Researcher: The target is a (2Fe-2S) ferredoxin domain-containing protein from Acidobacteriota: MSKLRKLSAHVLVCNHITCLRRGGKASAKTLKRALKDRDLSAQVLVTKVKCLDQCGRGPVMVVYPDGVWYGGVDEETARAIVREHLEEGHAVEKRVLHDMRDGEKK

The starting antibody Fv, numbered sequentially along each chain, is: VH: EVQLVQSGAEVKKPGESLKISCKGSGYNFSYSSLGWVRQMPGKGLEWMGIIDFRNSDTRYSPSFQGQVTISADKSISTAYLQWSSLKASDTAMYYCARLAPLIKAYAFWGQGTLVTVSS VL: DIVMTQSPDSLAVSLGERATINCKSSQSVYNSNIGRNLLAWYQQKPGQPPKLLIYWASTRLSGVPDRFSGSGSGTDFTLTISSLQAEDVAVYYCQQNNELPATFGQGTKVEIK

Predicted starting complex, target first:
Amino acid sequence: MSKLRKLSAHVLVCNHITCLRRGGKASAKTLKRALKDRDLSAQVLVTKVKCLDQCGRGPVMVVYPDGVWYGGVDEETARAIVREHLEEGHAVEKRVLHDMRDGEKK
Amino acid sequence: EVQLVQSGAEVKKPGESLKISCKGSGYNFSYSSLGWVRQMPGKGLEWMGIIDFRNSDTRYSPSFQGQVTISADKSISTAYLQWSSLKASDTAMYYCARLAPLIKAYAFWGQGTLVTVSS
Amino acid sequence: DIVMTQSPDSLAVSLGERATINCKSSQSVYNSNIGRNLLAWYQQKPGQPPKLLIYWASTRLSGVPDRFSGSGSGTDFTLTISSLQAEDVAVYYCQQNNELPATFGQGTKVEIK
């Protein structure tokens, strides 16, 4: 069965040089490791993208389908995204830049 | 930080109405689903129903359909469980719990609300 | 409704010994859209709300000690506590969340022998 059919979340990771200089490579590696350690890799796809246009606030990651944008994503934050957002189902509020669902509240 | 805080214990007589609450805090609950679980004294857990805050879609266990009303006010991150006419058999602990959407399990639970119905 | 049946109803286990709890569902709890068995295990200590231990039959929630493990598939599932500790005295519940109502098993009380 293809991974797409089982996919429940999609994490976009900024791979722009500005985010990489702020430790984005380590954060992305830690995110993938945490997913594997919790056996979530089949349900969560991690895609590196060139730029998410927020690199001044980097390292940047975005979690779909929720549409939650994170900045300052160090390794600790990457682990928290897996534990809190993906497993427990609530945003890591400290690092939220924007929640696209907030535009739908009213 | 993320919490479900339930309203306080209730002592009621048969035939009285009651509305108990479960308020979420530390997180935006506007897109959450909250379930209600009954535990009668000395007994196990019984799933009562669930409400989706996004659209107020509410589903009941057949055992509780028509016996209680589940509702929500997402502007204050609060779900409700209510009875129009309590029975002594409604004496129980009532928990709310949040469904974690990816793992499809209840990762956060309120502290419980004890409801005592006696004449 | 999917009926969840646990066995035994209670067990007493010496500290450091293995405790095994079984849960059987009246029909499959496998969800083809997720690719997992939607079977969870909860621990409830006296005077406390339930606490999630295991989801998807075998995946430990973050922060749960590794002495807790879940196994099984289809309709037959097991929770194992490899070395019982004093703080593990509780009632354990399985629950399926594949179909509504999201039914619980009747519970298994674990005590120190």

Modeller: All structures and binding effects here are computed rather than measured.

Researcher: One mutant combines light I34H, L61N and S62D. In CDR-L1, the I34 backbone hydrogen-bonds to target Q43. In CDR-L2, L61 rests against target E87, while S62 hydrogen-bonds to R38 and E87 and touches R83. Would it be predicted to lose grip?

Modeller: Yes, its predicted grip loosens greatly, so the starting design stays. No reliable binding arrangement emerges. An aspartate beside target E87 could be repelled, but the mutations cannot be judged separately.

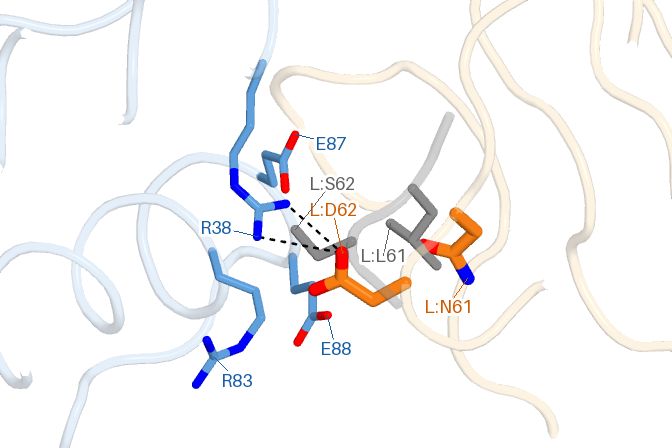
Light S62D and L61N near target R38, R83, E87 and E88, with old side chains gray, new ones orange and target residues blue. In every panel, a dashed line is a polar contact in that particular model; a bond that most other predictions lack is treated as absent in the text.

Researcher: Take heavy N28D with light I34Q. Heavy N28, in CDR-H1, hydrogen-bonds to target D102, and light I34 has its backbone bond to Q43. Which is predicted to bind more tightly, this mutant or the starting design?

Modeller: The starting design, so it stays. Light Q34 keeps the backbone bond, while heavy D28 puts a negative charge near target D102. Repulsion is plausible, though the glutamine may also contribute.

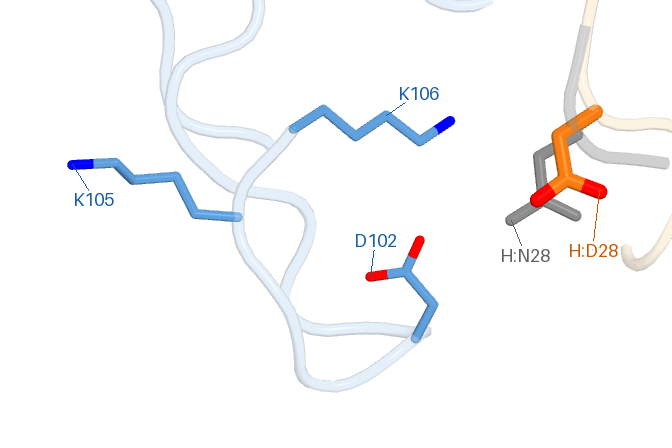
Heavy N28D near target D102, K105 and K106.

Researcher: Light N33, in CDR-L1, only grazes target R5 and K6. Can N33S be regarded as beneficial?

Modeller: No, it is predicted to be inconsequential and is not kept. Serine makes the same faint contact, suggesting that this position contributes little.

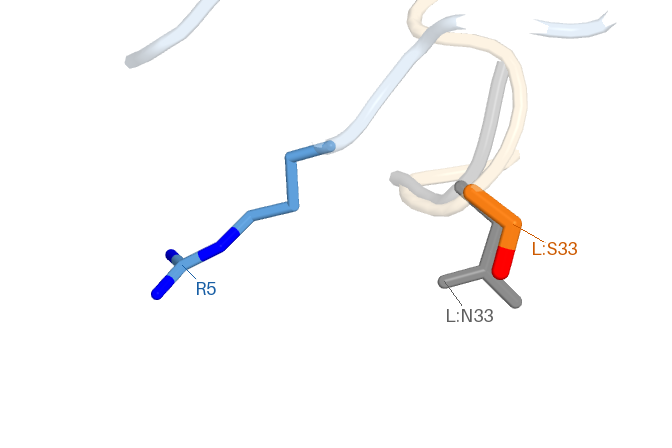
Light N33S near target R5.

Researcher: Consider light S32Q, I34V and R36G, all in CDR-L1. S32 brushes target R5, I34 bonds to Q43, and R36 forms a salt bridge with D39 and hydrogen-bonds to its backbone and to Q43. Does this sacrifice binding strength?

Modeller: No, predicted strength is roughly preserved, and the starting design stays. Light G36 has no lasting contact, but Q32 hydrogen-bonds to and lies against target R5, and heavy L102 reaches target L86. Gains may offset losses. Light V34 keeps its bond, which needs only the backbone.

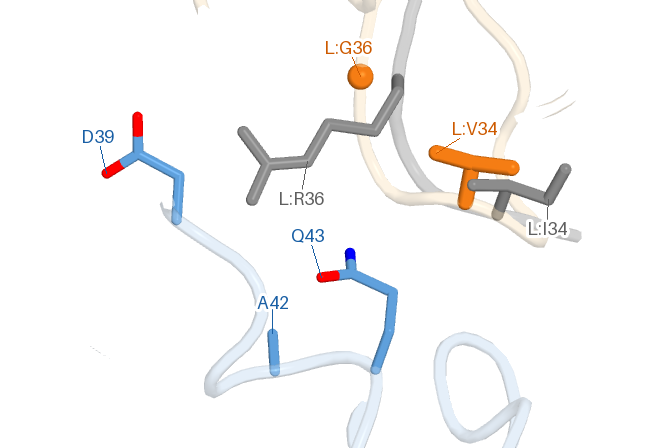
Light I34V and R36G near target D39, A42 and Q43.

Researcher: Heavy Y31, in CDR-H1, lies against target R101 and hydrogen-bonds to its backbone. Light R36 binds target D39 and Q43, and light L61 touches E87. True or false: heavy Y31W with light R36K and L61K would outperform the starting design.

Modeller: True, it is predicted to, and it becomes the best design so far. Heavy W31 still lies against target R101, without the hydrogen bond. Light K36 keeps only the D39 salt bridge, and light S62 loses its bond to R38. Light K61 packs against and forms salt bridges with target E87 and E88. A positive charge should suit those helical glutamates, though the gain belongs to the whole set.

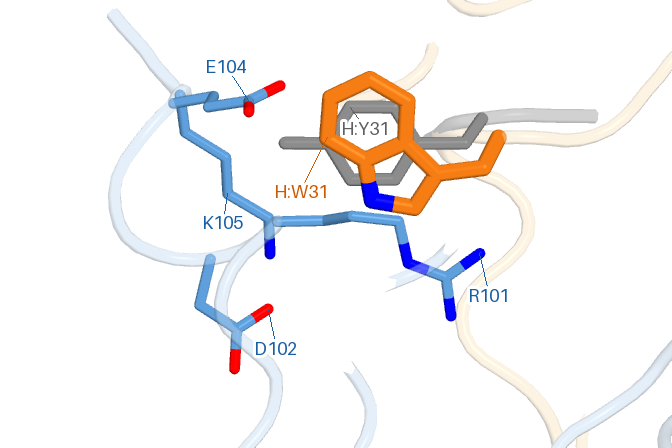
Heavy Y31W near target R101, D102, E104 and K105.

Researcher: In heavy CDR-H3, R98 hydrogen-bonds to the backbone of target E88 and G89, and F108 sits against E88 and H90. Could you check whether R98Y with F108L makes a stronger partner than the best design so far?

Modeller: No, a weaker one is predicted, so neither is kept. Heavy Y98 holds on to target G89 but loses the E88 bond, and the smaller L108 makes no stable contact. Either loss could loosen the hold where this target helix turns into a loop.

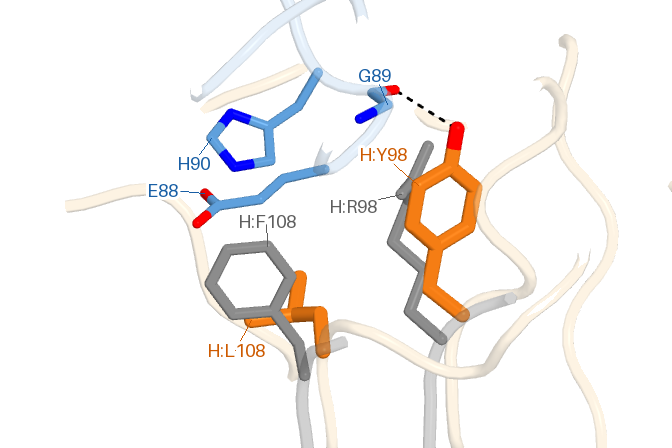
Heavy R98Y and F108L near target E88, G89 and H90.

Researcher: Heavy N28 bonds to target D102. Light S62 touches target R83 and bonds to E87 through both backbone and side chain. Would a mutant with heavy N28E and light S62N lose grip?

Modeller: Yes, its predicted grip loosens sharply, and it is dropped. Heavy E28 touches target H90 but approaches the negatively charged E93. Light N62 keeps only R83, and neighbouring K61 loses its E87 salt bridge and its packing against both glutamates. Heavy W31 gains target K105, but repulsion and the disruption around E87 probably outweigh that.

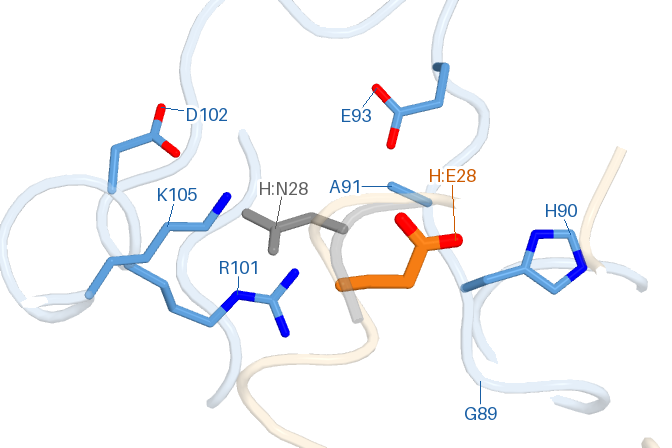
Heavy N28E near target H90, E93 and D102.

Researcher: Light N33 still only skims target R5 and K6. Which binds more tightly, N33Q or the best design so far?

Modeller: Neither; they look equivalent in the predictions, so asparagine stays. The longer amide finds no firmer contact.

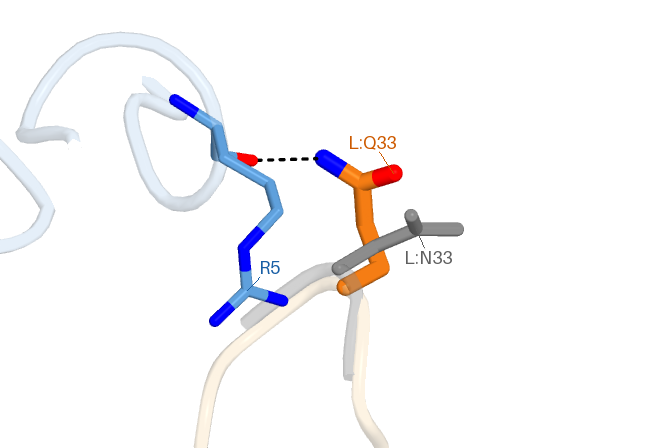
Light N33Q near target R5.

Researcher: Heavy L102, in CDR-H3, nestles against target S8 and L86. Can L102I be regarded as beneficial?

Modeller: Yes, it is predicted to be, and this becomes the best design so far. Isoleucine keeps those contacts and adds target Q43, while light W56 gains D39. Both side chains are hydrophobic and equal in size, so branching nearer the backbone probably gives a better fit.

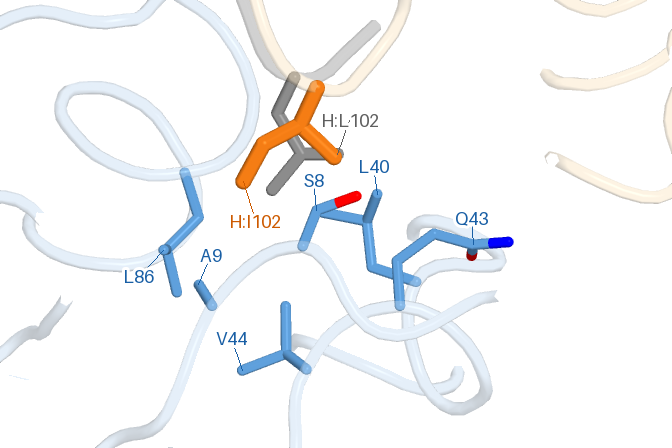
Heavy L102I near target S8, Q43 and L86.

Researcher: Heavy W31 now lies against target R101 and E104 and hydrogen-bonds to E104. Light K61 pairs with target E87 and E88. Does reverting both, with heavy W31Y and light K61L, sacrifice strength?

Modeller: Yes, predicted strength falls, so tryptophan and lysine stay. Heavy Y31 keeps target R101 and bonds to D102 but leaves E104. Light L61 touches E87 and cannot form salt bridges. Light S62 regains its R38 bond, but packing against target D39 and Q43 thins. The lost charge pairing, the smaller ring or both may be responsible.

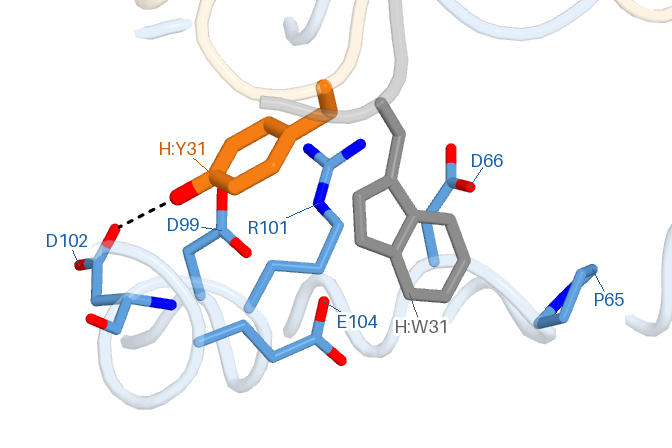
Heavy W31Y near target R101, D102 and E104.

Researcher: With heavy I102 in place, light N33 remains at the fringe of target R5 and K6. True or false: light N33Q would outperform the best design so far.

Modeller: False, they are predicted to tie, and nothing changes. Glutamine again makes only glancing contact.

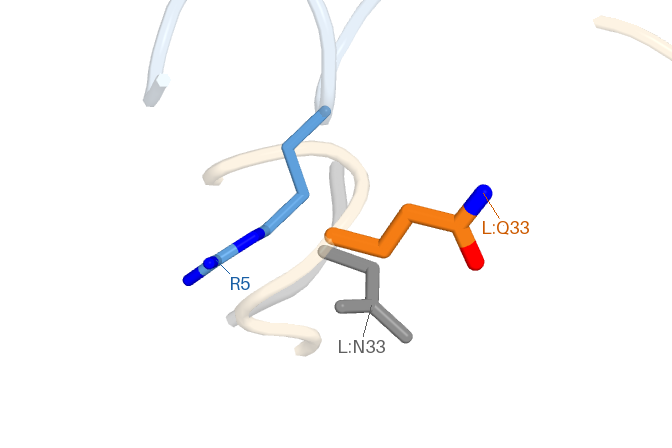
Light N33Q beside target R5.

Researcher: Heavy N28 currently rests against target R101. Does N28D alone give the target a stronger partner?

Modeller: No, an equivalent one is predicted, so asparagine stays. Aspartate sits near target D102 but also forms a salt bridge with K105, so repulsion and attraction may cancel. This cautions against blaming it alone for the earlier loss alongside light I34Q.

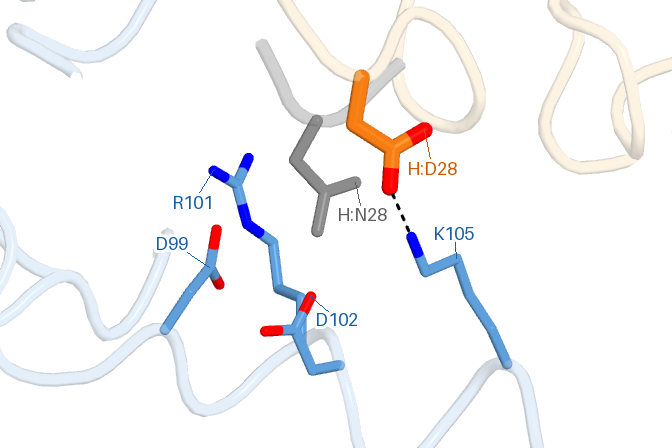
Heavy N28D near target R101, D102 and K105.

Researcher: Heavy A107, in CDR-H3, has no regular target contact. Light Y55, in the framework, touches target E87 and hydrogen-bonds to it and to the R38 backbone. Would heavy A107L with light Y55F lose grip?

Modeller: No, its predicted grip tightens, making it the best design so far. Heavy L107 reaches target E88, while light F55 stays against E87 without the hydroxyl's bonds. Some packing goes: heavy A100 against E88, heavy I102 against Q43 and light S62 against R38. Covering the glutamates' carbon stems with nonpolar groups may compensate, but neither mutation is isolated.

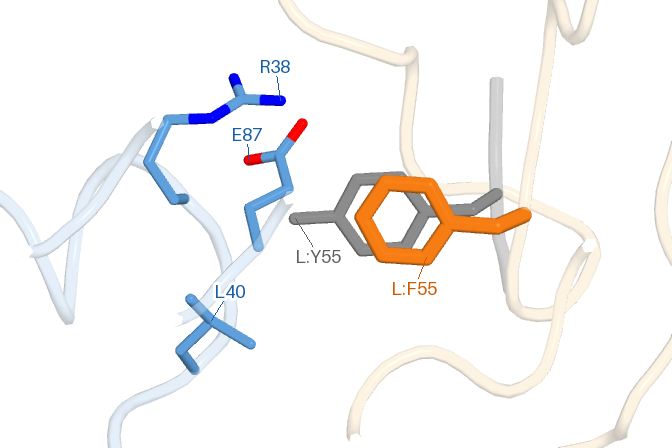
Light Y55F near target R38, L40 and E87.

Researcher: Take heavy I103L and F108Y with light G35P. Heavy I103 touches target E87, heavy F108 touches E88 and H90, and light G35, in CDR-L1, brushes K6. Which binds more tightly, this mutant or the best design so far?

Modeller: The best design so far is predicted to, and it stays. Heavy L103 keeps target E87, Y108 adds hydrogen bonds to E88 and H90, and I102 regains Q43. Light P35 settles against K6. These contacts do not explain the loss.

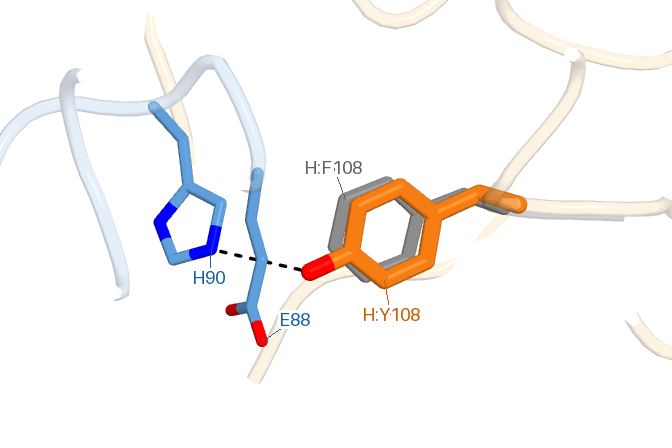
Heavy F108Y near target E88 and H90.

Researcher: Heavy W31 now touches target P65 as well as R101 and E104, and light K61 still bridges to E87 and E88. Can heavy W31Y with light K61L be regarded as beneficial here?

Modeller: No, it is again predicted to be detrimental and is dropped. Heavy Y31 bonds to target D102 but loses P65 and E104, and light L61 has no salt bridges. Heavy N28 also loses target D99 and R101, while light N33 gains a bond to R5. This supports tryptophan and lysine as a pair without separating their contributions.

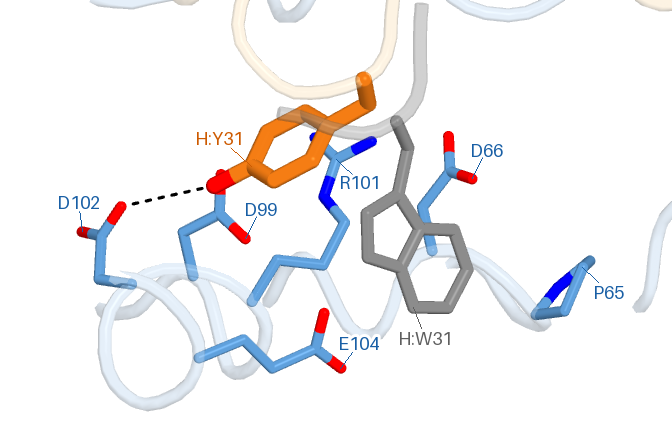
Heavy W31Y near target P65, R101, D102 and E104.

Researcher: Heavy Y27, in CDR-H1, leans on target H90, and light G35 hardly reaches K6. Does heavy Y27L with light G35R sacrifice strength?

Modeller: No, predicted strength is about the same, and neither is kept. Heavy L27 still touches target H90, suggesting a ring is not essential there. Light R35 packs against K6, but their like charges may cancel any benefit. Heavy N28 loses its bond to D99.

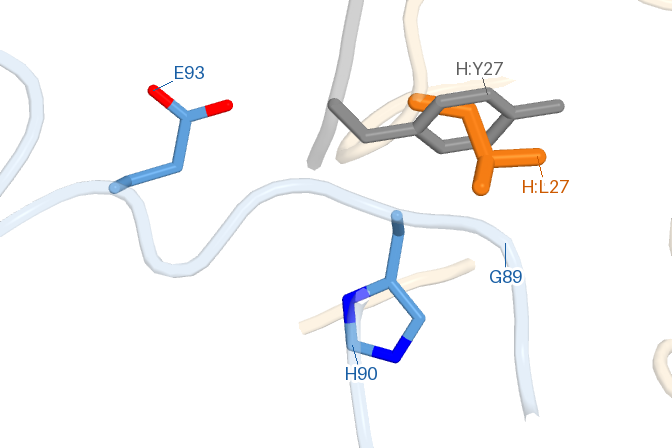
Heavy Y27L near target G89, H90 and E93.

Researcher: Heavy R98 bonds to the backbone of target E88 and G89, and heavy A100, also in CDR-H3, skirts E87 and E88. The light S32 backbone bonds to target R5. True or false: heavy R98Q and A100K with light S32Q would outperform the best design so far.

Modeller: False, it is predicted to underperform badly and is dropped. No dependable binding arrangement emerges. Light S32Q appeared in an earlier neutral mutant, so suspicion falls on the heavy mutations: glutamine may not replace arginine's bonds, and lysine may crowd the interface.

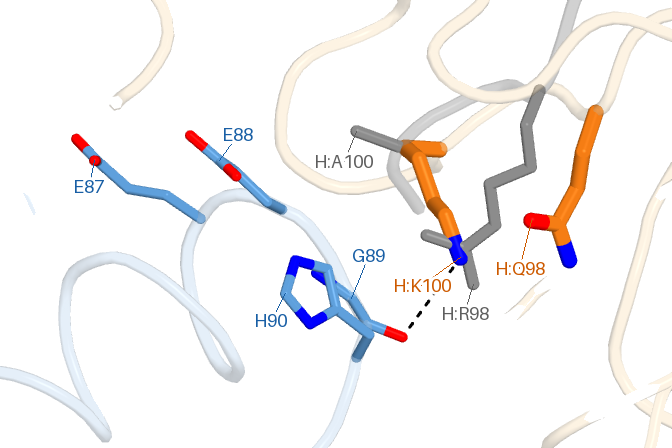
Heavy A100K and R98Q near target E87, E88, G89 and H90.

Researcher: Which design is best overall?

Modeller: The one carrying heavy Y31W, L102I and A107L with light R36K, Y55F and L61K. It is predicted to bind far better than the start, with a confidently modelled interface. Its sequence is: VH: EVQLVQSGAEVKKPGESLKISCKGSGYNFSWSSLGWVRQMPGKGLEWMGIIDFRNSDTRYSPSFQGQVTISADKSISTAYLQWSSLKASDTAMYYCARLAPIIKAYLFWGQGTLVTVSS VL: DIVMTQSPDSLAVSLGERATINCKSSQSVYNSNIGKNLLAWYQQKPGQPPKLLIFWASTRKSGVPDRFSGSGSGTDFTLTISSLQAEDVAVYYCQQNNELPATFGQGTKVEIK

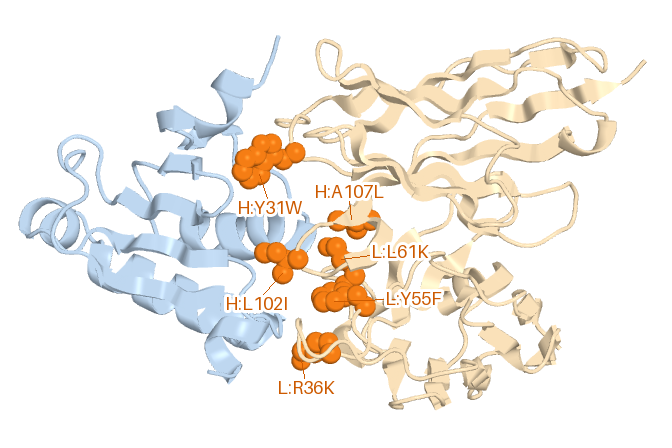
The whole final complex, with the target pale blue, the binder pale orange and side chains that differ from the start as orange spheres.

Researcher: What does this target want from a binder?

Modeller: The predictions favor a firm hold on target E87 through H90. That means a positive lysine at light 61, a small hydrogen-bonding serine at light 62, and arginine at heavy 98 for the target backbone. Around them, they favor nonpolar packing from light F55 and heavy I103, L107 and F108.

On the flanks, they favor a large ring, heavy W31, against target P65, R101 and E104, and light K36 and W56 at the D39 loop. Heavy I102, against target S8 and L86, is the only improvement shown by a lone mutation; the others come in groups.

They argue against replacing light S62 or heavy R98 and F108, and against negative charge near target E87 or E93, although those losses all come from combined mutations. Varying light 33 brings no predicted gain, and extra hydrogen bonds do not by themselves ensure tighter predicted binding.